# Designing a nanobody against a DUF3806 domain-containing protein

The target is a DUF3806 domain-containing protein from Luteipulveratus.

Target sequence: MTEQDIRIAPVGDHERSVLHEWLDDAHQWGIDLDDLASLERAYEGYFDKVLATDPDDREDPTAVCTMIGLALGEHLVRHSALEWRVVTDPEGTDLALSTPAEDAILYPADPVMDAWSGQQRGWLQAWATELIRGVNEVHR

Starting nanobody, numbered sequentially along the chain: DVQLQESGGGLVQAGGSLRLSCAASGSTSSLVYMGWWRQAPGKEREFVARIVLRIITDLADSVKGRFTISIDSAENTLALQMNRLKPEDTAVYYCFAFVFGEYWGQGTQVTVSS

Here is the predicted structure of the unmutated complex.
């Protein structure tokens, strides 16, 4: 991916609607967007459910990890200087977080999928707390 | 898993410069920050500098204006440029990364003679 192929834009009505649908799902899962412990419990509970299932019968975790990721992203926006943006690159258009200066891009589902693939537990609260602290120290 | 390898330490006279490097390998796509911490003999490890989301830099007050932190995204290599070194900068310098947990390098000795 080259820097010339990345475009960052404000969130429009379509993207807000998509985000709201995912956040509604998160609320139905018992996630409190202001409580990182609830996010971590949702991730850990789902991780345990899948691990208890025969490997041959395990569902694809992508949708649940995306839901948790977008809920995590909303938490980050509420508690840091990060803001939602729409990012377009040669592979497509997706929701992401950025700074007000648009000098960093974070896809919030990515850390959830990476942790899932690495079979990580107990990470989400520490990960988010350290990111919020780091971002906010620059924007005090 | 993340592996960190430091280089660039050594002996330098006060007022001199050194450049430390830290090569990161492994699963770094979810990296929150990388940075440098240091520990002088008989003292607690202290923060020196970090870079958050590969772009947002933060430096300890004691090194602002003298040290610069950067990352080469193509090489996934963190650098610390240390200028106007003082004897109190003498320490073992540790590369640090936070991803889903803490990862530390082995450390590299910086000695600043008066």
């Amino acid at each position: 991916m080259t820097e010339q192929d990345i475009r960052i834009a404000p969130v429009g009505d379509h993207e807000r609607s998509v985000l709201h649908e995912w956040l509604d799902d998160a609320h139905q899962w018992g996630i409190d967007l202001d409580d990182l412990a609830s996010l971590e419990r949702a991730y850990e509970g789902y991780f345990d459910k899948v691990l208890a299932t025969d490997p041959d019968d395990r569902e694809d975790p992508t949708a649940v990890c995306t839901m948790i990721g977008l809920a995590l992203g909303e938490h980050l926006v509420r508690h840091s200087a990060l803001e939602w943006r729409v990012v377009t690159d040669p592979e497509g258009t997706d929701l992401a977080l950025s700074t007000p200066a648009e000098d960093a891009i974070l896809y919030p589902a990515d850390p959830v999928m990476d942790a899932w693939s690495g079979q990580q537990r107990g990470w989400l609260q520490a990960w988010a707390t350290e990111l919020i602290r780091g971002v906010n120290e620059v924007h005090r | 898993d993340v592996q960190l390898q430091e280089s660039g330490g050594g002996l330098v006279q006060a007022g001199g410069s050194l450049r430390l490097s830290c090569a990161a390998s492994g699963s770094t796509s979810s990296l929150v920050y990388m940075g440098w911490w240091r520990q002088a003999p008989g003292k607690e490890r202290e923060f020196v500098a970090r870079i958050v989301l590969r772009i947002i830099t933060d430096l300890a007050d004691s090194v602002k204006g003298r040290f610069t932190i950067s990352i080469d995204s193509a090489e996934n290599t963190l650098a610390l440029q240390m200028n106007r070194l003082k004897p109190e900068d003498t320490a073992v310098y540790y590369c640090f990364a936070f991803v889903f947990g803490e990862y530390w390098g082995q450390g590299t000795q910086v000695t600043v003679s008066s």

All structures and binding outcomes described here are computed predictions, not measurements.

## CDR1 and the target's helices

What happens when the binder takes on two larger side chains, S30H in CDR1 and F100W in CDR3?

Result: Predicted binding is much weaker, so the starting design remains the template, the best design so far and the basis for the next variant. In the template, binder S30 rests against target P111, hydrogen-bonds to D114 and makes a backbone hydrogen bond with W127. Binder F100 nestles among target P111, D114, A115, Q120, W123 and W127. The variant cannot be placed reliably on the target. Crowding is a plausible cause, but either mutation could be responsible.

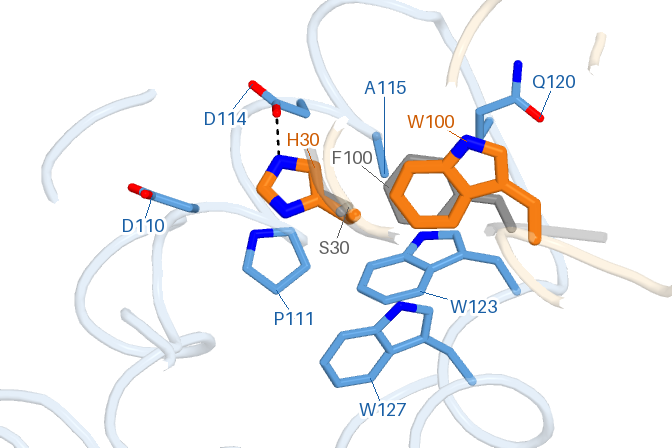
Binder S30H and F100W near target P111, D114, W123 and W127, with old side chains in gray, new ones in orange and target residues in blue. Here and below, any dashes link polar atoms that lie close in one sampled model; only those that persist from model to model count as bonds in the text.

How does the binder fare with Y33R in CDR1 and D58E in CDR2?

Result: This variant comes out far behind in the prediction and is set aside. Binder Y33 lies against target E130 and hydrogen-bonds to it, while binder D58 sits near the like charge of target E137. Arginine might seem a natural partner for E130, but no dependable complex emerges to show such a pair. Losing the tyrosine ring could be costly, as could extending an acid toward E137.

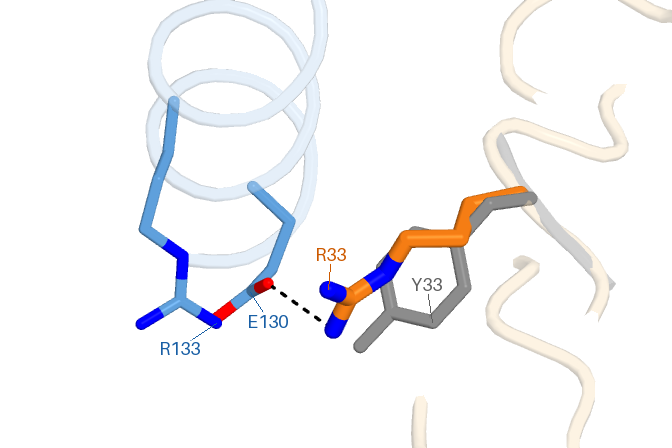
Binder Y33R beside target E130 and R133.

What does S29H, in CDR1, do on its own?

Result: The mutation is predicted to weaken binding, and the template keeps serine. Binder S29 hydrogen-bonds to target D114. Histidine touches both D110 and D114 on the target but does not make that bond. The added contact apparently fails to repay the exchange of a small, well-placed hydroxyl for a bulky ring.

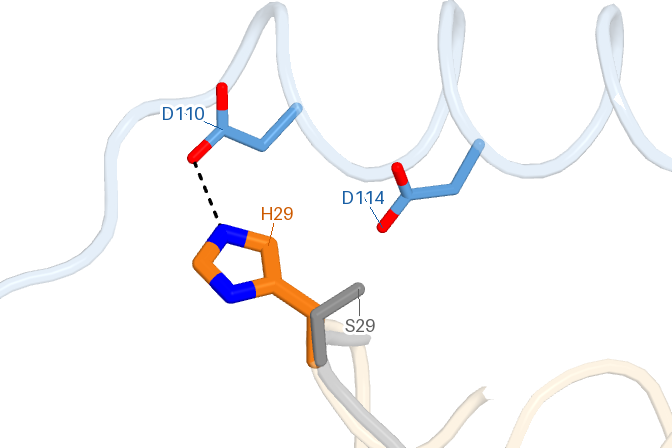
Binder S29H next to target D110 and D114.

## CDR2 and the rings of CDR3

What is the effect of adding a single carbon in CDR2 with V52I?

Result: Predicted binding is stronger, and this variant becomes the template. Both valine and isoleucine sit against target G134. A glycine in a helix leaves a shallow hollow, and the slightly longer side chain may fill it better. Elsewhere, binder I55 gains contact with target A104, while binder Y33 loses its packing against E130 but keeps the hydrogen bond.

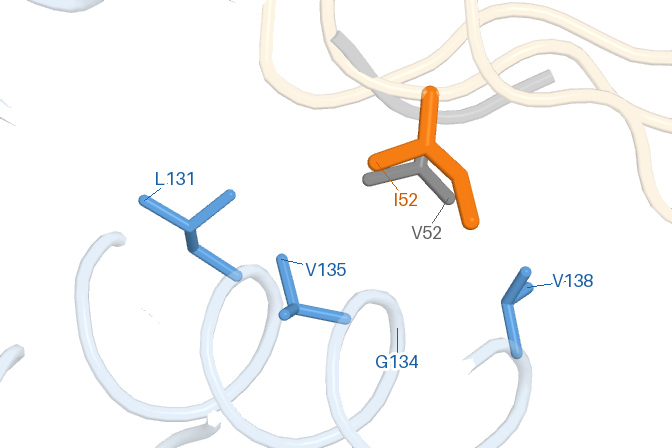
Binder V52I among target L131, G134, V135 and V138.

What if both CDR3 phenylalanines at the interface are replaced, through F98M and F100S?

Result: The pair is computed to be highly unfavorable and is not kept. Binder F98 covers target A126 and E130, and binder F100 occupies the patch around target W123 and W127. The variant has no trustworthy docked arrangement, so its contacts are unknown. Serine offers little of a ring's nonpolar surface, which suggests an explanation, though its effect cannot be separated from that of F98M.

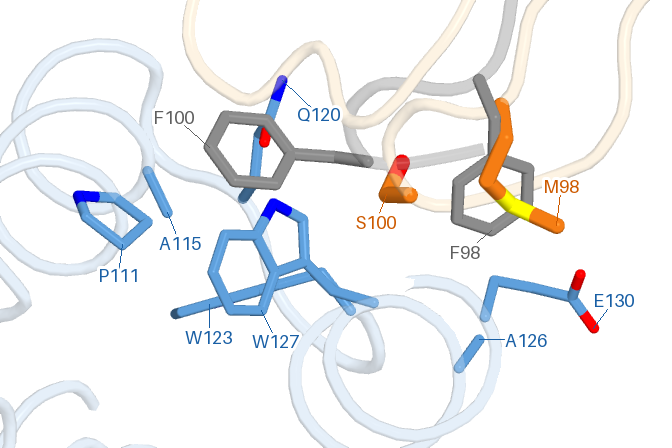
Binder F98M and F100S with target P111, W123, A126, W127 and E130.

Binder D58 lies close to another acid, target E137. What comes of making it neutral with D58M?

Result: The variant ranks far worse, so aspartate stays. Methionine removes the like-charge pairing and leans on target E137, but it loses the contact that D58 makes with target V138 in this template. Binder R50 also ends up near target R133, bringing two positive charges together. These shifts may explain the loss, and they show how relieving one apparent repulsion can introduce another.

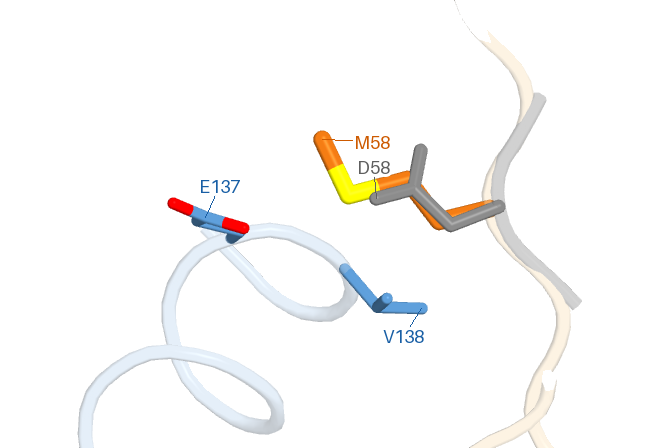
Binder D58M alongside target E137 and V138.

Suppose one position gains a ring and another loses one, with I52F and F98L. How does the prediction respond?

Result: Predicted binding is far weaker, and the template is unchanged. Binder I52 faces target G134, and binder F98 lies over target A126 and E130. The variant's position is too uncertain to yield new contacts. Phenylalanine may overfill a space that accepts valine and isoleucine, or leucine may cover the helix less well than F98 does.

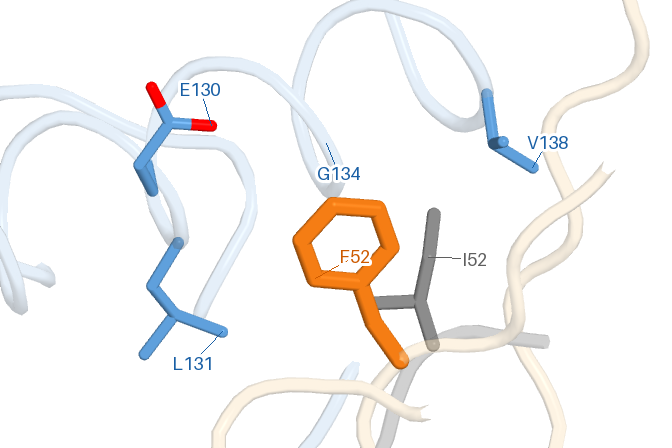
Binder I52F facing target E130, L131, G134 and V138.

## Around target D114 and V138

Where does the combination of S30G and F100M leave the binder?

Result: It comes out well behind in the prediction, and neither mutation is carried forward. Binder G30 keeps the backbone hydrogen bond with target W127 but gives up serine's contact with P111 and its bond to D114. Binder M100 still reaches target P111, W123 and W127, but no longer D114, A115 or Q120. Both positions lose contacts, so both may contribute.

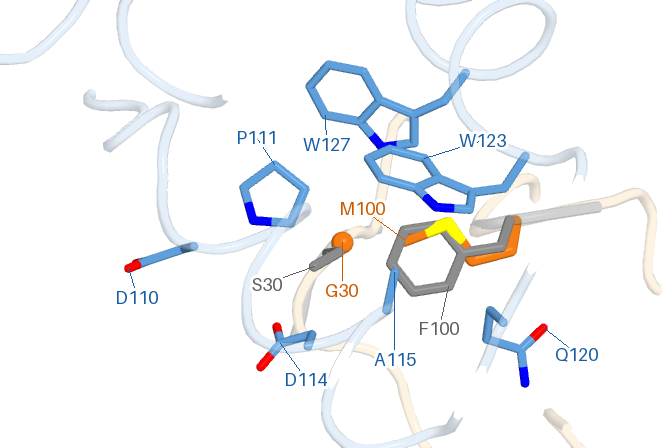
Binder S30G and F100M near target P111, D114, A115, Q120, W123 and W127.

What follows from changing two CDR1 residues, with S30Y and V32N?

Result: Together they are predicted to weaken binding greatly, and both are dropped. In the template, binder S30 fits beside target P111 and D114, and binder V32 meets target W127, E130 and L131. No convincing binding geometry is found for the variant. Tyrosine may be too large for the serine's site, and asparagine may be too polar for a surface that includes tryptophan and leucine.

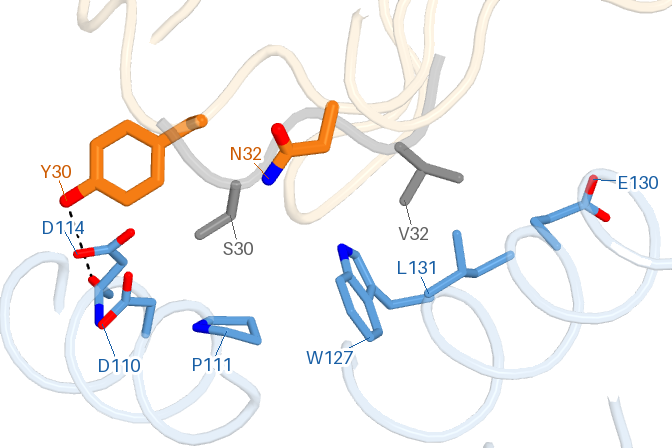
Binder S30Y and V32N with target P111, D114, W127, E130 and L131.

How does S29V in CDR1 perform together with I56L in CDR2?

Result: The variant comes out ahead in the prediction, and both mutations join I52 in the template. Binder V29 stays against target D114, though without serine's hydrogen bond. Binder I56 touches only target V138, whereas L56 also reaches T99 and H139. Leucine branches farther from the backbone, which may suit this spot between a target loop and helix. That wider contact is an appealing explanation, but neither mutation is tested alone.

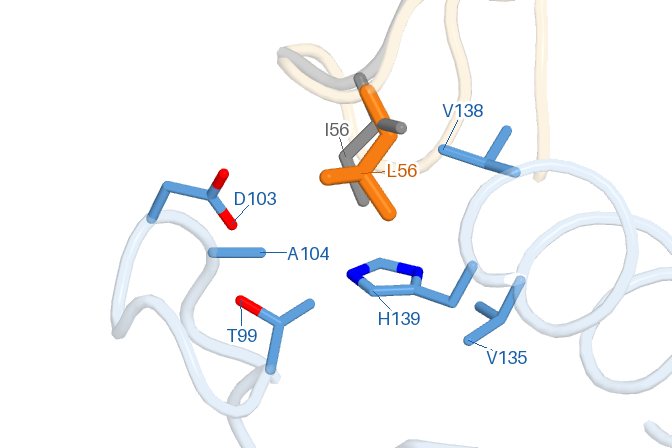
Binder I56L among target T99, V135, V138 and H139.

What does the single mutation S30D do to this template?

Result: It is computed to be strongly unfavorable, and serine is retained. Binder D30 preserves the contact with target P111 and the backbone bond with W127, but serine's hydrogen bond to D114 gives way to contact between two acids. Elsewhere, binder F100 regains contact with target P111, absent in this template, and binder I55 loses target D103. Repulsion may contribute, though its cost could depend on the rest of the loop.

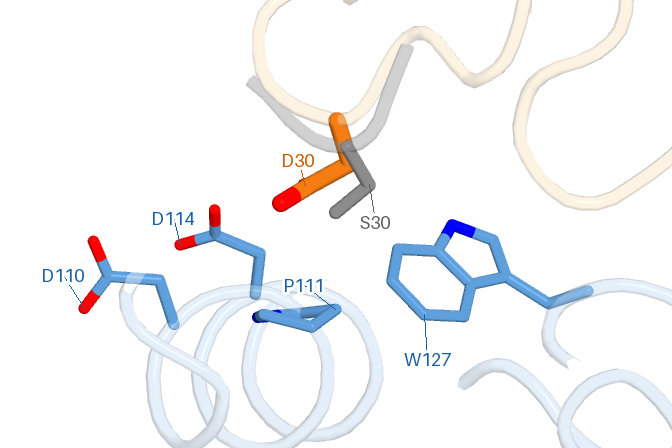
Binder S30D beside target D110, P111, D114 and W127.

And if S30D is accompanied by a second CDR1 mutation, S27E?

Result: Predicted binding is about the same as for the template, which stays in place. Binder S27 hydrogen-bonds to target D114, whereas E27 only grazes Q120. Binder V29 and F100 both lose contact with D114, and F100 again picks up P111. Binder D30 still sits by the charge of D114, so repulsion alone cannot account for the previous result. The contacts do not explain why adding S27E offsets that loss.

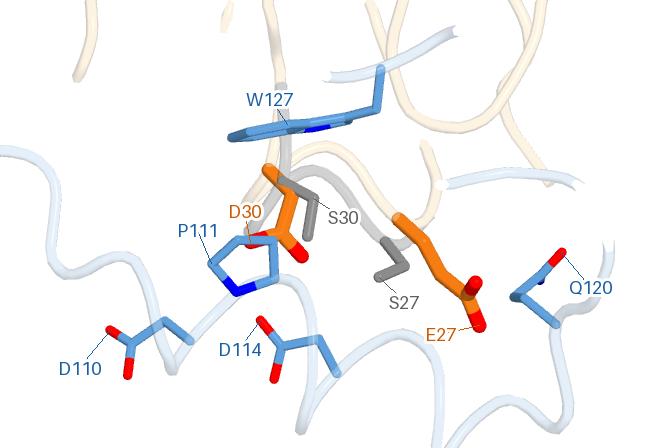
Binder S27E and S30D near target P111, D114, Q120 and W127.

What happens with serine at two CDR1 positions, through V29S and Y33S?

Result: The variant ranks roughly level with the template and is not adopted. Binder S29 recovers the hydrogen bond to target D114 that valine cannot make. Binder S33 loses tyrosine's bond to target E130 and hardly reaches that residue. A gain and a loss may cancel, or both changes may matter little.

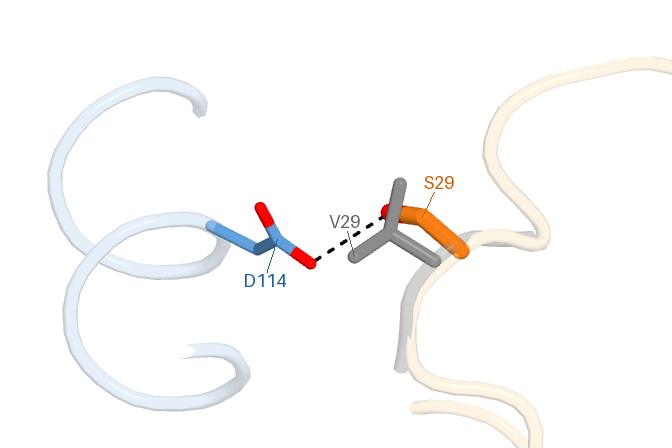
Binder V29S next to target D114.

## CDR2 beside target A104, E137 and V138

How do L53I and D58S, both in CDR2, affect the design?

Result: Predicted binding is much weaker, so the template stands. Binder L53 spans target A104 and L131, while I53 retains only A104. Binder S58 replaces the like-charge pairing with a hydrogen bond to target E137 but loses V138, and binder L56 gains target V135. The lost nonpolar contacts may outweigh these additions. D58M also loses V138, a suggestive parallel, although here L53I could equally be the cause.

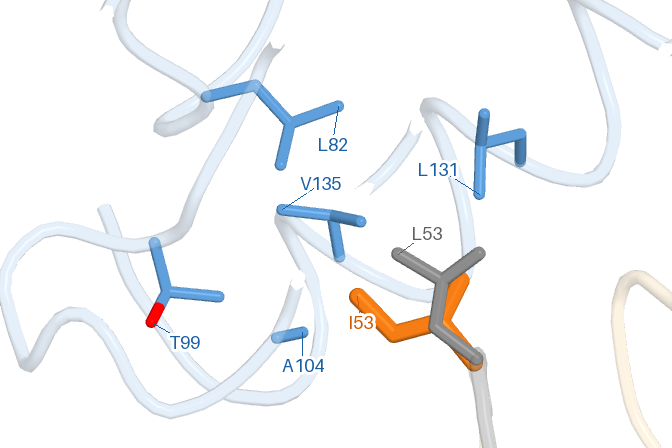
Binder L53I among target T99, A104, L131 and V135.

What does V29S do when its partner is T57I in CDR2?

Result: This pair is predicted to strengthen binding, and the variant becomes the template. Binder S29 again turns a simple contact with target D114 into a hydrogen bond. Binder residue 57 only brushes target V138, whether it is threonine or isoleucine. Binder F100 regains target P111, while binder R50 loses its salt bridge with target E137. The restored bond may help, or I57 may act indirectly on the loop, but the contacts do not settle which mutation matters.

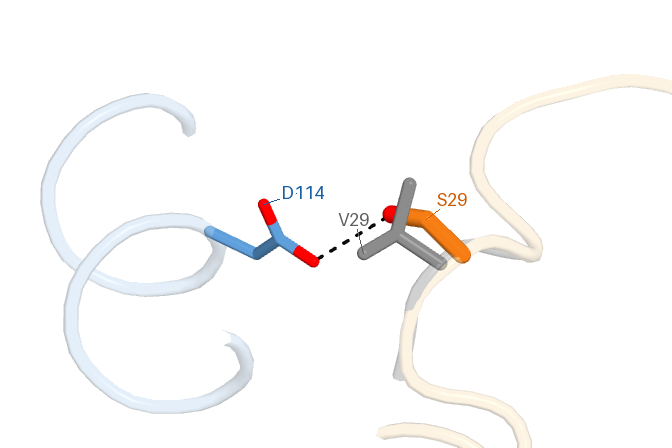
Binder V29S with target D114.

## The whole interface

The best design overall carries V52I, I56L and T57I, with position 29 back to its original serine. It ranks far better than the starting nanobody, and its interface is predicted with confidence.

Final sequence: DVQLQESGGGLVQAGGSLRLSCAASGSTSSLVYMGWWRQAPGKEREFVARIILRILIDLADSVKGRFTISIDSAENTLALQMNRLKPEDTAVYYCFAFVFGEYWGQGTQVTVSS

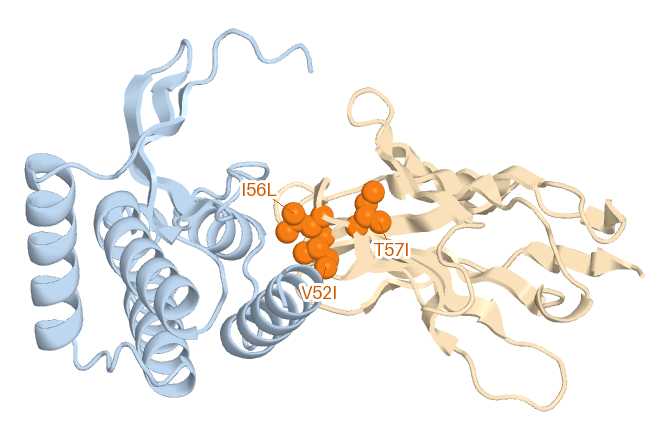
The final complex, with the target in pale blue, the binder in pale orange and the side chains that differ from the start as orange spheres.

The predictions favor a binder that covers the target's helices with closely fitting nonpolar side chains. These are F100 by target W123 and W127, F98 over A126 and E130, and V32 against W127 and L131. In CDR2 they favor aliphatic residues: isoleucine at 52 over target G134, leucine at 53 across A104 and L131, and leucine at 56 by T99, V138 and H139. Among these, only I52 is supported by a single mutation.

Near target D114, the predictions favor small hydrogen-bonding side chains, with serine at binder 30 and at 29, where valine is also tolerated. Binder Y33 bonds to target E130, but serine can replace it when V29S comes along. Aspartate remains the preferred residue at binder 58, against target V138, despite the neighboring acid E137.

The predictions argue against histidine at binder 29, S30D on its own and methionine at 58. They also discourage bulky residues at 30 or 52 and any of the tested replacements for F98 or F100, though that evidence comes from paired mutations.